# Antibody variants against a Flavobacteriaceae cupin domain

The surface covered by the antibody spanned several strands and neighbouring loops of the target, a cupin type-2 domain-containing protein from Flavobacteriaceae. It mixed hydrophobic side chains with charges of both signs. All structures and binding effects described here were computed, and none was measured.

Target sequence: MYQINDTIKNQAFNKLQVSKLNDGPAETLLISLEKDATFPEHTAPRDAQIIVLEGEINFHINSEVYPIKTHQDFKFPKDIPHWVKAMENSKFLIIR

Starting antibody Fv: VH: QVQLQESGPGLVKPSETLSLTCTVSGYSITDLDFWNWIRQPFGKGLEWMGYIDFDGIIKFNPSLKNRVTISRDTSKNQFSLKLSSVTAADTAVYYCARSDFSQYFDYWGQGTTVTVSS VL: DIQMTQSPSSLSASVGDRVTITCRASQDIDEQLNWYQQKPGKAPKLLIYYANKLQSGVPSRFSGSGSGTDYTFTISSLQPEDIATYFCQQGLYYSNTFGGGTKLEIK

Residues are numbered sequentially along each chain, not by an antibody scheme. Antibody residues are marked heavy or light, and all others belong to the target.

In the starting model, heavy Phe101 and heavy Leu32 lay against the target strand running from Leu16 to Lys20, while heavy Asp55 paired with Arg96. The light chain met loop residues Asn14, Lys15 and Pro40. Each mutant was built on and compared with the template, meaning the best design up to that point.

## 1. Heavy Ser102Glu + light Lys53Gln

Heavy Ser102, in CDR-H3, grazed target Leu16, and light Lys53, in CDR-L2, rested against Asn14. Predicted affinity was essentially unchanged, so the template was kept. Heavy Glu102 hydrogen-bonded to the Leu16 backbone and light Gln53 to Asn14. Such bonds may only repay the cost of stripping water from the polar groups involved.

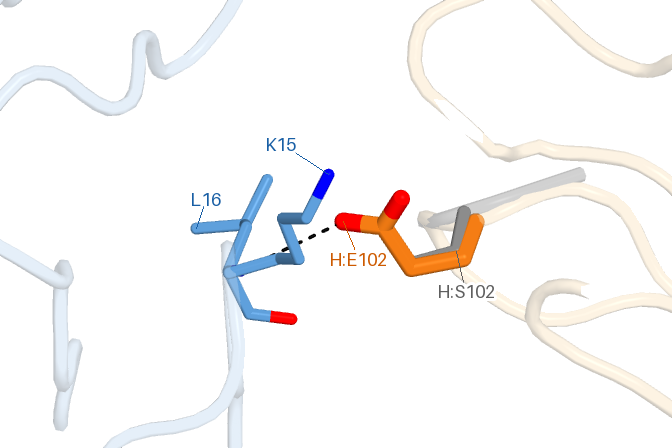
Heavy Ser102Glu near Lys15 and Leu16, with the old side chain gray, the new one orange and target residues blue. Throughout, dashed lines are the polar contacts of just the one model drawn; only those that persist from model to model count as bonds in the text.

## 2. Heavy Asp55Ser + light Tyr50Leu

Heavy Asp55, in CDR-H2, formed a salt bridge with target Arg96 and touched Pro45, but lay near the similarly charged Glu27. Light Tyr50, in CDR-L2, leaned on Lys15. By the model, this mutant was less likely to bind.

Heavy Ser55 still touched Pro45 and hydrogen-bonded to Arg96, and heavy Phe54 settled against Leu29, but light Leu50 only brushed Asn14. Losing the salt bridge, the Lys15 packing or both probably outweighed any relief from Glu27.

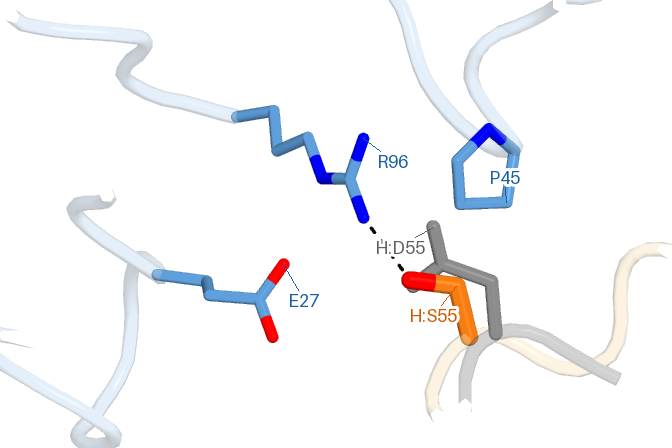
Heavy Asp55Ser among target Glu27, Pro45 and Arg96.

## 3. Heavy Asp33Ser + light Gln32Arg

Neither heavy Asp33, in CDR-H1, nor light Gln32, in CDR-L1, had a lasting contact with the target. Predicted affinity fell sharply.

Light Arg32 reached the Thr38 backbone and Pro40, and heavy Ile57 met Pro45, while heavy Ser33 made no steady contact. Heavy Asp31 lost its backbone hydrogen bond to Lys20, which suggests that the changes shifted the antibody or reshaped a loop.

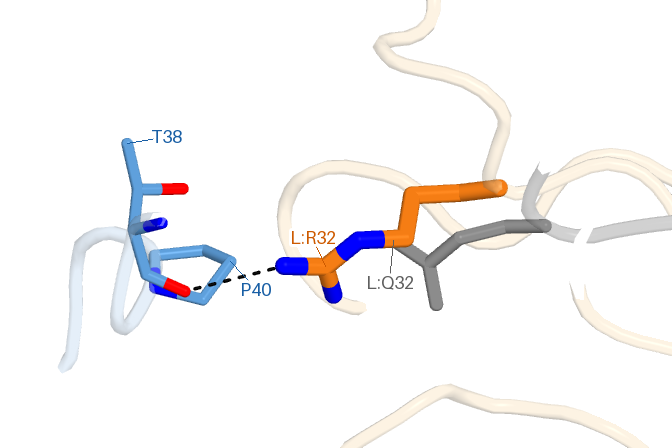
Light Gln32Arg beside target Thr38 and Pro40.

## 4. Heavy Asp55Arg + light Tyr94Phe

These changes reversed the charge facing target Arg96 and removed the hydroxyl from light Tyr94, the CDR-L3 residue resting on Pro40. The mutant was far less likely to bind, by the model, and could not be placed reliably on the target. Repulsion between heavy Arg55 and Arg96 was a plausible cause, though the hydroxyl may also have mattered.

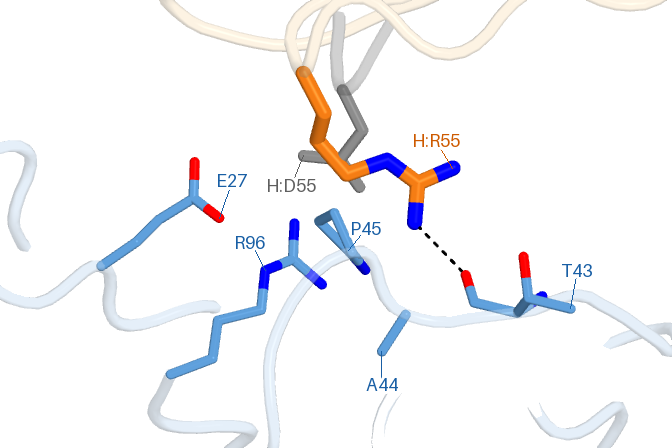
Heavy Asp55Arg with target Glu27, Thr43, Pro45 and Arg96.

## 5. Heavy Asp55Ser + heavy Phe101Leu

Heavy Asp55 supplied the salt bridge to Arg96, while heavy Phe101, in CDR-H3, covered a hydrophobic patch of target Leu16, Val18 and Phe39. The pair was predicted to destabilize the complex severely, leaving no dependable binding geometry. The same serine had allowed a defined complex in mutant 2, which cast suspicion on the leucine, a smaller side chain without a flat aromatic face.

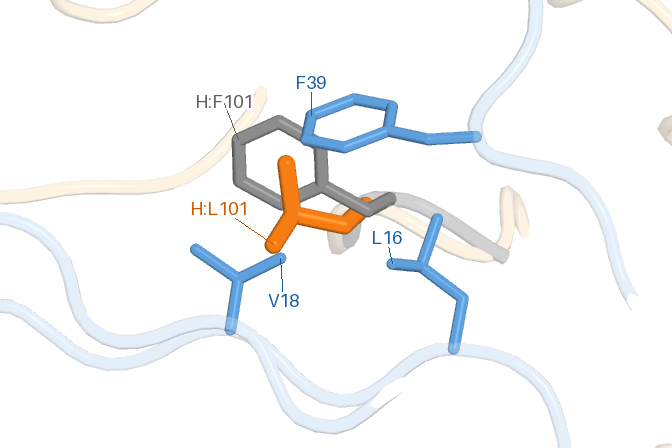
Heavy Phe101Leu, laid onto the template's pose, with target Leu16, Val18 and Phe39.

## 6. Heavy Asp31Glu + heavy Asp55Ile

Heavy Asp31, in CDR-H1, had a backbone hydrogen bond to target Lys20 and sat near the negative Asp23. Heavy Asp55 faced Arg96. Predicted affinity dropped steeply, and the model found no convincing arrangement. Isoleucine offers an arginine neither charge nor hydrogen bonds, a likely penalty, although the longer acid near Asp23 could have contributed.

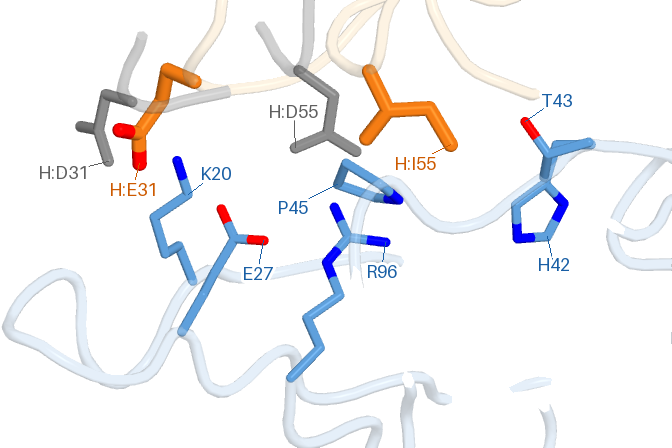
Heavy Asp55Ile and heavy Asp31Glu, with target Lys20, Glu27, Pro45 and Arg96.

## 7. Heavy Phe54Asn + heavy Ile57Ser

In CDR-H2, heavy Phe54 skimmed target Lys20, Glu27, Leu29 and Arg96, and heavy Ile57 just reached Thr43. The model judged the mutant much less likely to bind and gave it no trustworthy position. Despite their slight contacts, these hydrophobic residues may have excluded water or supported the loop in ways that small polar ones could not.

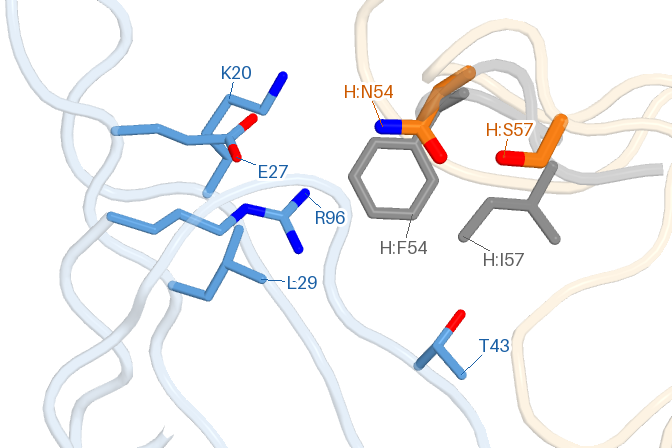
Heavy Phe54Asn and heavy Ile57Ser, with target Lys20, Glu27, Leu29, Thr43 and Arg96.

## 8. Heavy Ile57Val + light Asp30Lys

Heavy Ile57 was in marginal contact with target Thr43, as was light Asp30, in CDR-L1, with Lys15. Predicted affinity decreased. Both replacements kept those faint contacts, so packing explained little. Putting a positive charge in place of a negative one near Lys15 may have been the cost.

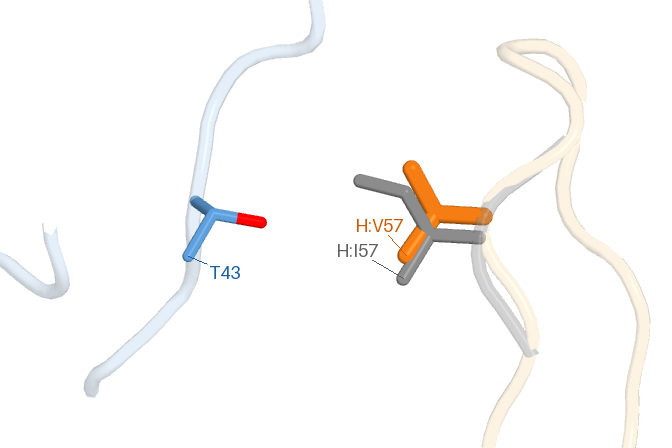
Heavy Ile57Val next to target Thr43.

## 9. Heavy Thr30Gly + light Asp30Arg

Heavy Thr30, in CDR-H1, made a backbone hydrogen bond to target Lys20, and light Asp30 lay at the edge of Lys15. These changes were predicted to destabilize the complex.

Heavy Gly30 preserved the backbone bond, but light Arg30 only grazed Thr38, and light Glu31 lost its salt bridge to Lys15. Added positive charge again seemed unsuited to that lysine, though glycine could also have loosened CDR-H1.

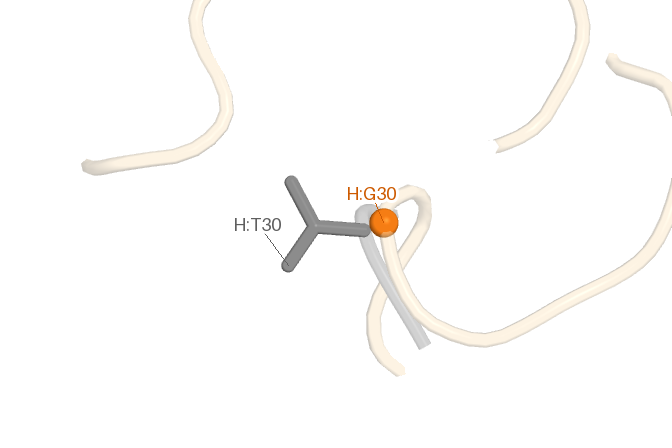
Heavy Thr30Gly, with no target residue close enough to be drawn.

## 10. Heavy Leu32Lys + heavy Phe54Tyr

Heavy Leu32, in CDR-H1, lay along target Val18, Ser19 and Lys20, and heavy Phe54 loosely bordered Lys20, Glu27, Leu29 and Arg96. A large decrease in predicted affinity followed, with no well-defined complex. A lysine would suit neither hydrophobic Val18 nor positive Lys20, and the tyrosine added a hydroxyl that might have lacked room or a partner.

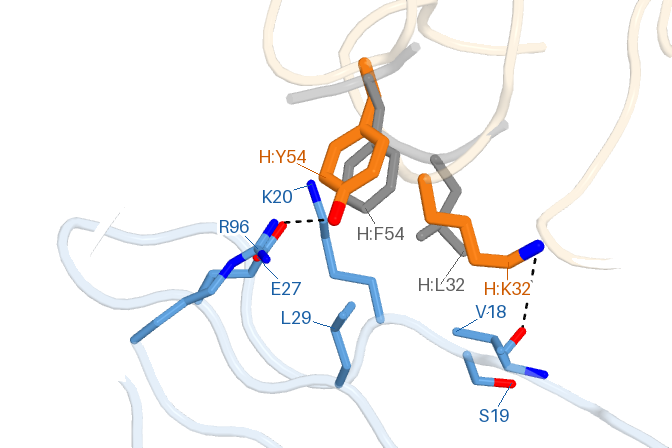
Heavy Leu32Lys and heavy Phe54Tyr, with target Val18, Ser19, Lys20, Glu27, Leu29 and Arg96.

## 11. Heavy Phe101Val + light Tyr50Phe

Heavy Phe101 spanned target Leu16, Val18 and Phe39, while light Tyr50 lay against Lys15. By the model, binding became far less likely, and the antibody's placement was uncertain. Valine was probably too short to cover the patch, echoing the leucine of mutant 5, although the missing tyrosine hydroxyl was not tested separately.

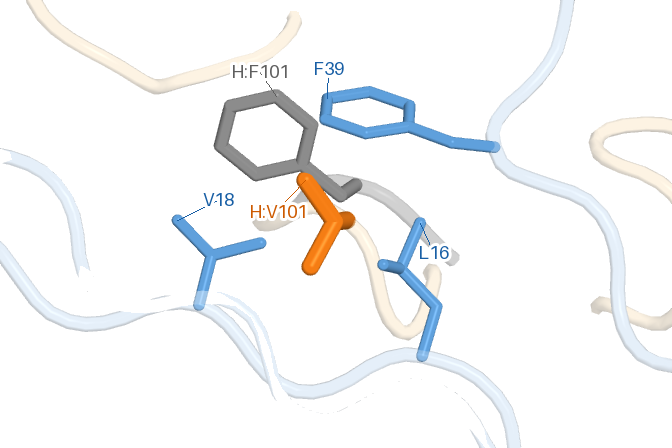
Heavy Phe101Val against target Leu16, Val18 and Phe39.

## 12. Heavy Asp53Asn + light Asp30Tyr

Heavy Asp53, in CDR-H2, made no persistent target contact, and light Asp30 only brushed Lys15. The changes were predicted to destabilize the complex strongly. Neither new residue engaged the target steadily, so the contacts did not explain the size of the loss. Removing two acids may have reduced longer-range attraction to nearby positive residues.

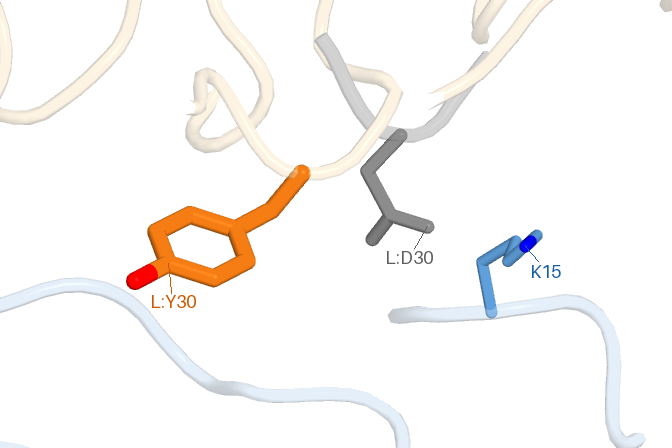
Light Asp30Tyr near target Lys15.

## 13. Heavy Thr30Arg + light Lys53Gln

Heavy Thr30 held target Lys20 through a backbone hydrogen bond, and light Lys53 touched Asn14. Predicted affinity increased, and this mutant became the template.

Light Gln53 hydrogen-bonded to Asn14, and its lack of charge may have suited a loop that also carried Lys15. Heavy Arg30 retained the backbone bond but lay near the positive Lys20 and Arg46, so its contacts showed no obvious benefit. Since the glutamine had brought no net gain with a different partner in mutant 1, neither change could take sole credit.

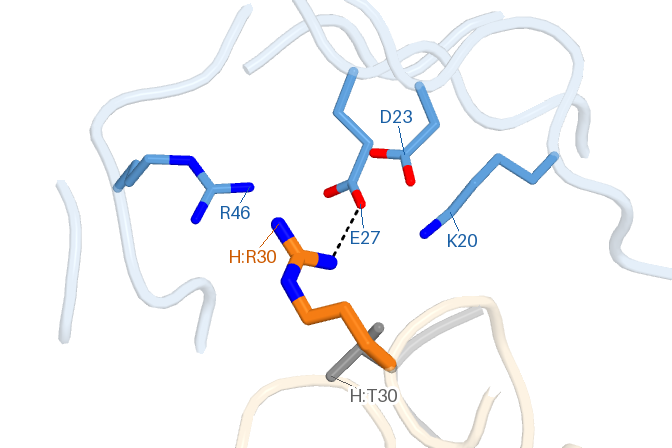
Heavy Thr30Arg with target Lys20, Asp23, Glu27 and Arg46.

## 14. Heavy Leu32Ala + heavy Asp55Glu

In the new template, heavy Leu32 covered target Val18 and Ser19, and heavy Asp55 still paired with Arg96 beside Pro45 and Glu27. This mutant was much less likely to bind, by the model, which settled on no reliable geometry. Alanine probably left a gap over Val18. Glutamate conserved the charge, but its extra length might have misaligned the salt bridge.

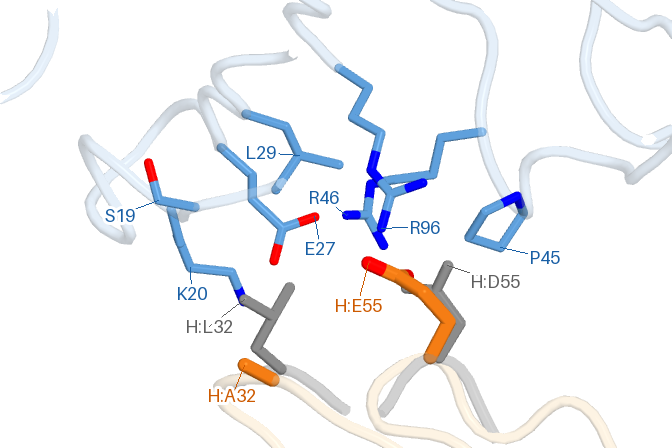
Heavy Asp55Glu and heavy Leu32Ala, laid onto the template's pose, with target Ser19, Lys20, Glu27, Pro45 and Arg96.

## 15. Heavy Leu32Gly + light Tyr50Arg

Heavy Leu32 rested on target Val18 and Ser19. Light Tyr50 lay against Lys15 and, in this template, also hydrogen-bonded to the Leu16 backbone. Predicted affinity decreased greatly, and no credible complex emerged. Glycine removed the hydrophobic side chain entirely, and arginine brought a positive charge toward Lys15, so either could have been responsible.

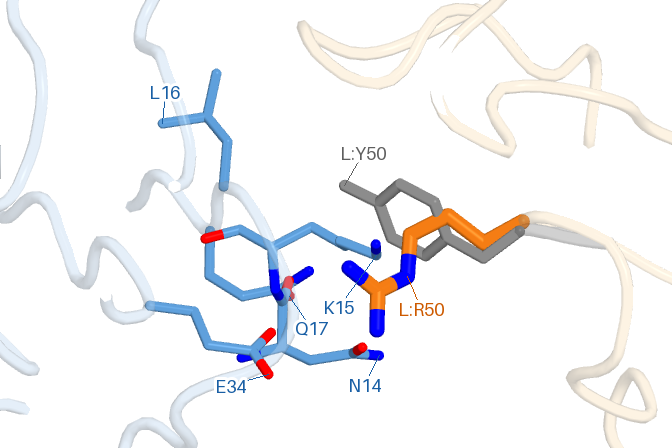
Light Tyr50Arg, laid onto the template's pose, with target Asn14, Lys15, Leu16, Gln17 and Glu34.

## 16. Heavy Asp31Met + light Tyr50Leu

Heavy Asp31 now had both a salt bridge and a backbone hydrogen bond to target Lys20, but remained near Asp23. Light Tyr50 contacted Lys15 and the Leu16 backbone. The pair was predicted to stabilize the complex, and both changes were carried into the template.

Heavy Met31 kept the backbone bond and nestled against Lys20 and Asp23, probably trading the salt bridge for packing and less repulsion. Light Leu50 lost the Leu16 bond but stayed against Lys15, unlike in mutant 2, so its fit appeared to depend on context. Elsewhere, heavy Phe54 closed onto Lys20, light Tyr93 met Pro40, and light Asp30 gained a salt bridge to Lys15. The gain could not be divided between the two changes.

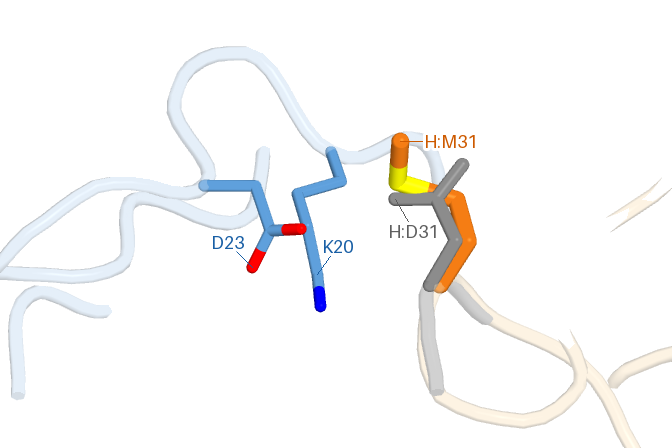
Heavy Asp31Met beside target Lys20 and Asp23.

## 17. Light Asp30Tyr + light Gln32Arg

Light Asp30 was now paired with target Lys15, whereas light Gln32 still had no regular partner. The model predicted a steep decrease in affinity.

Light Tyr30 only skimmed Lys15, and light Gln53 lost its hydrogen bond to Asn14. Light Arg32 bonded to the Thr38 backbone, as in mutant 3, which evidently did not offset the lost salt bridge and hydrogen bond.

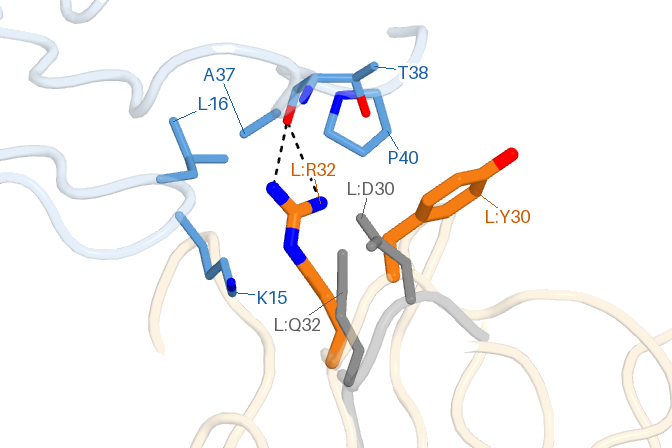
Light Gln32Arg and light Asp30Tyr, with target Lys15, Thr38 and Pro40.

## 18. Heavy Ile57Ala + light Glu31Asn

Heavy Ile57 grazed target Thr43, and light Glu31, in CDR-L1, both packed against Lys15 and formed a salt bridge with it. Predicted affinity stayed about level, and the template was retained.

Heavy Ala57 made no steady contact and light Asn31 only brushed Lys15. Light Asp30 gained a backbone hydrogen bond to that lysine, perhaps compensating for its neighbour.

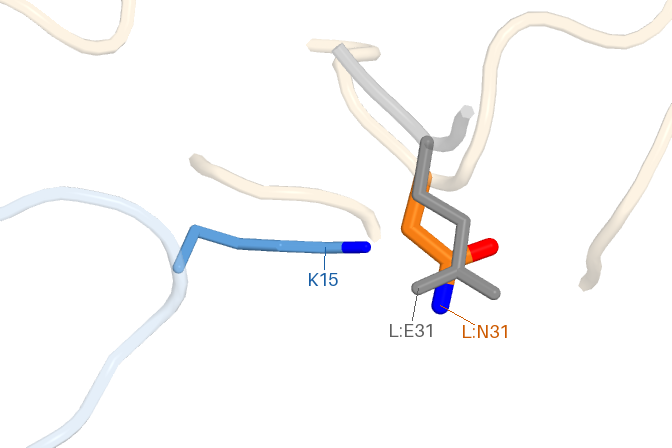
Light Glu31Asn next to target Lys15.

## The final design

The best design was mutant 16, carrying heavy Thr30Arg + heavy Asp31Met + light Tyr50Leu + light Lys53Gln. Its interface was modelled with confidence, and its predicted affinity was far above that of the starting antibody.

Final sequence: VH: QVQLQESGPGLVKPSETLSLTCTVSGYSIRMLDFWNWIRQPFGKGLEWMGYIDFDGIIKFNPSLKNRVTISRDTSKNQFSLKLSSVTAADTAVYYCARSDFSQYFDYWGQGTTVTVSS VL: DIQMTQSPSSLSASVGDRVTITCRASQDIDEQLNWYQQKPGKAPKLLIYLANQLQSGVPSRFSGSGSGTDYTFTISSLQPEDIATYFCQQGLYYSNTFGGGTKLEIK

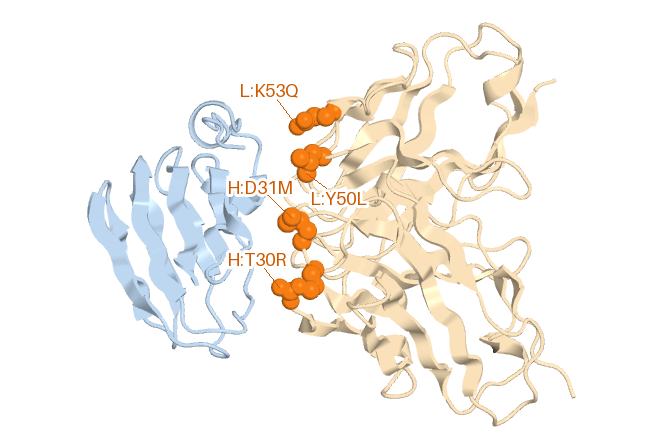
The final complex, with the target pale blue, the antibody pale orange and the changed side chains as orange spheres.

## What the predictions favored on this target

Because changes always came in pairs, these preferences are inferences. On the heavy chain, the predictions favored a large aromatic residue at 101 over target Leu16, Val18 and Phe39, leucine at 32 along Val18 and Ser19, phenylalanine at 54 by Lys20, and aspartate at 55 facing Arg96. Every mutant altering one of these fared worse. Near Lys20 and Asp23, they favored an uncharged residue able to pack, such as heavy Met31, with its backbone hydrogen bond intact.

On the light chain, they favored aspartate at 30 and a packing residue at 50, both serving target Lys15, along with glutamine at 53 for Asn14 and tyrosines at 93 and 94 on Pro40. Light Glu31 and heavy Ile57 appeared more tolerant.

The predictions argued against positive charge at light 30, 32 or 50, against shrinking heavy Leu32 or heavy Phe101, and against assuming that residues with little target contact, such as heavy Asp33 and heavy Asp53, were free to change.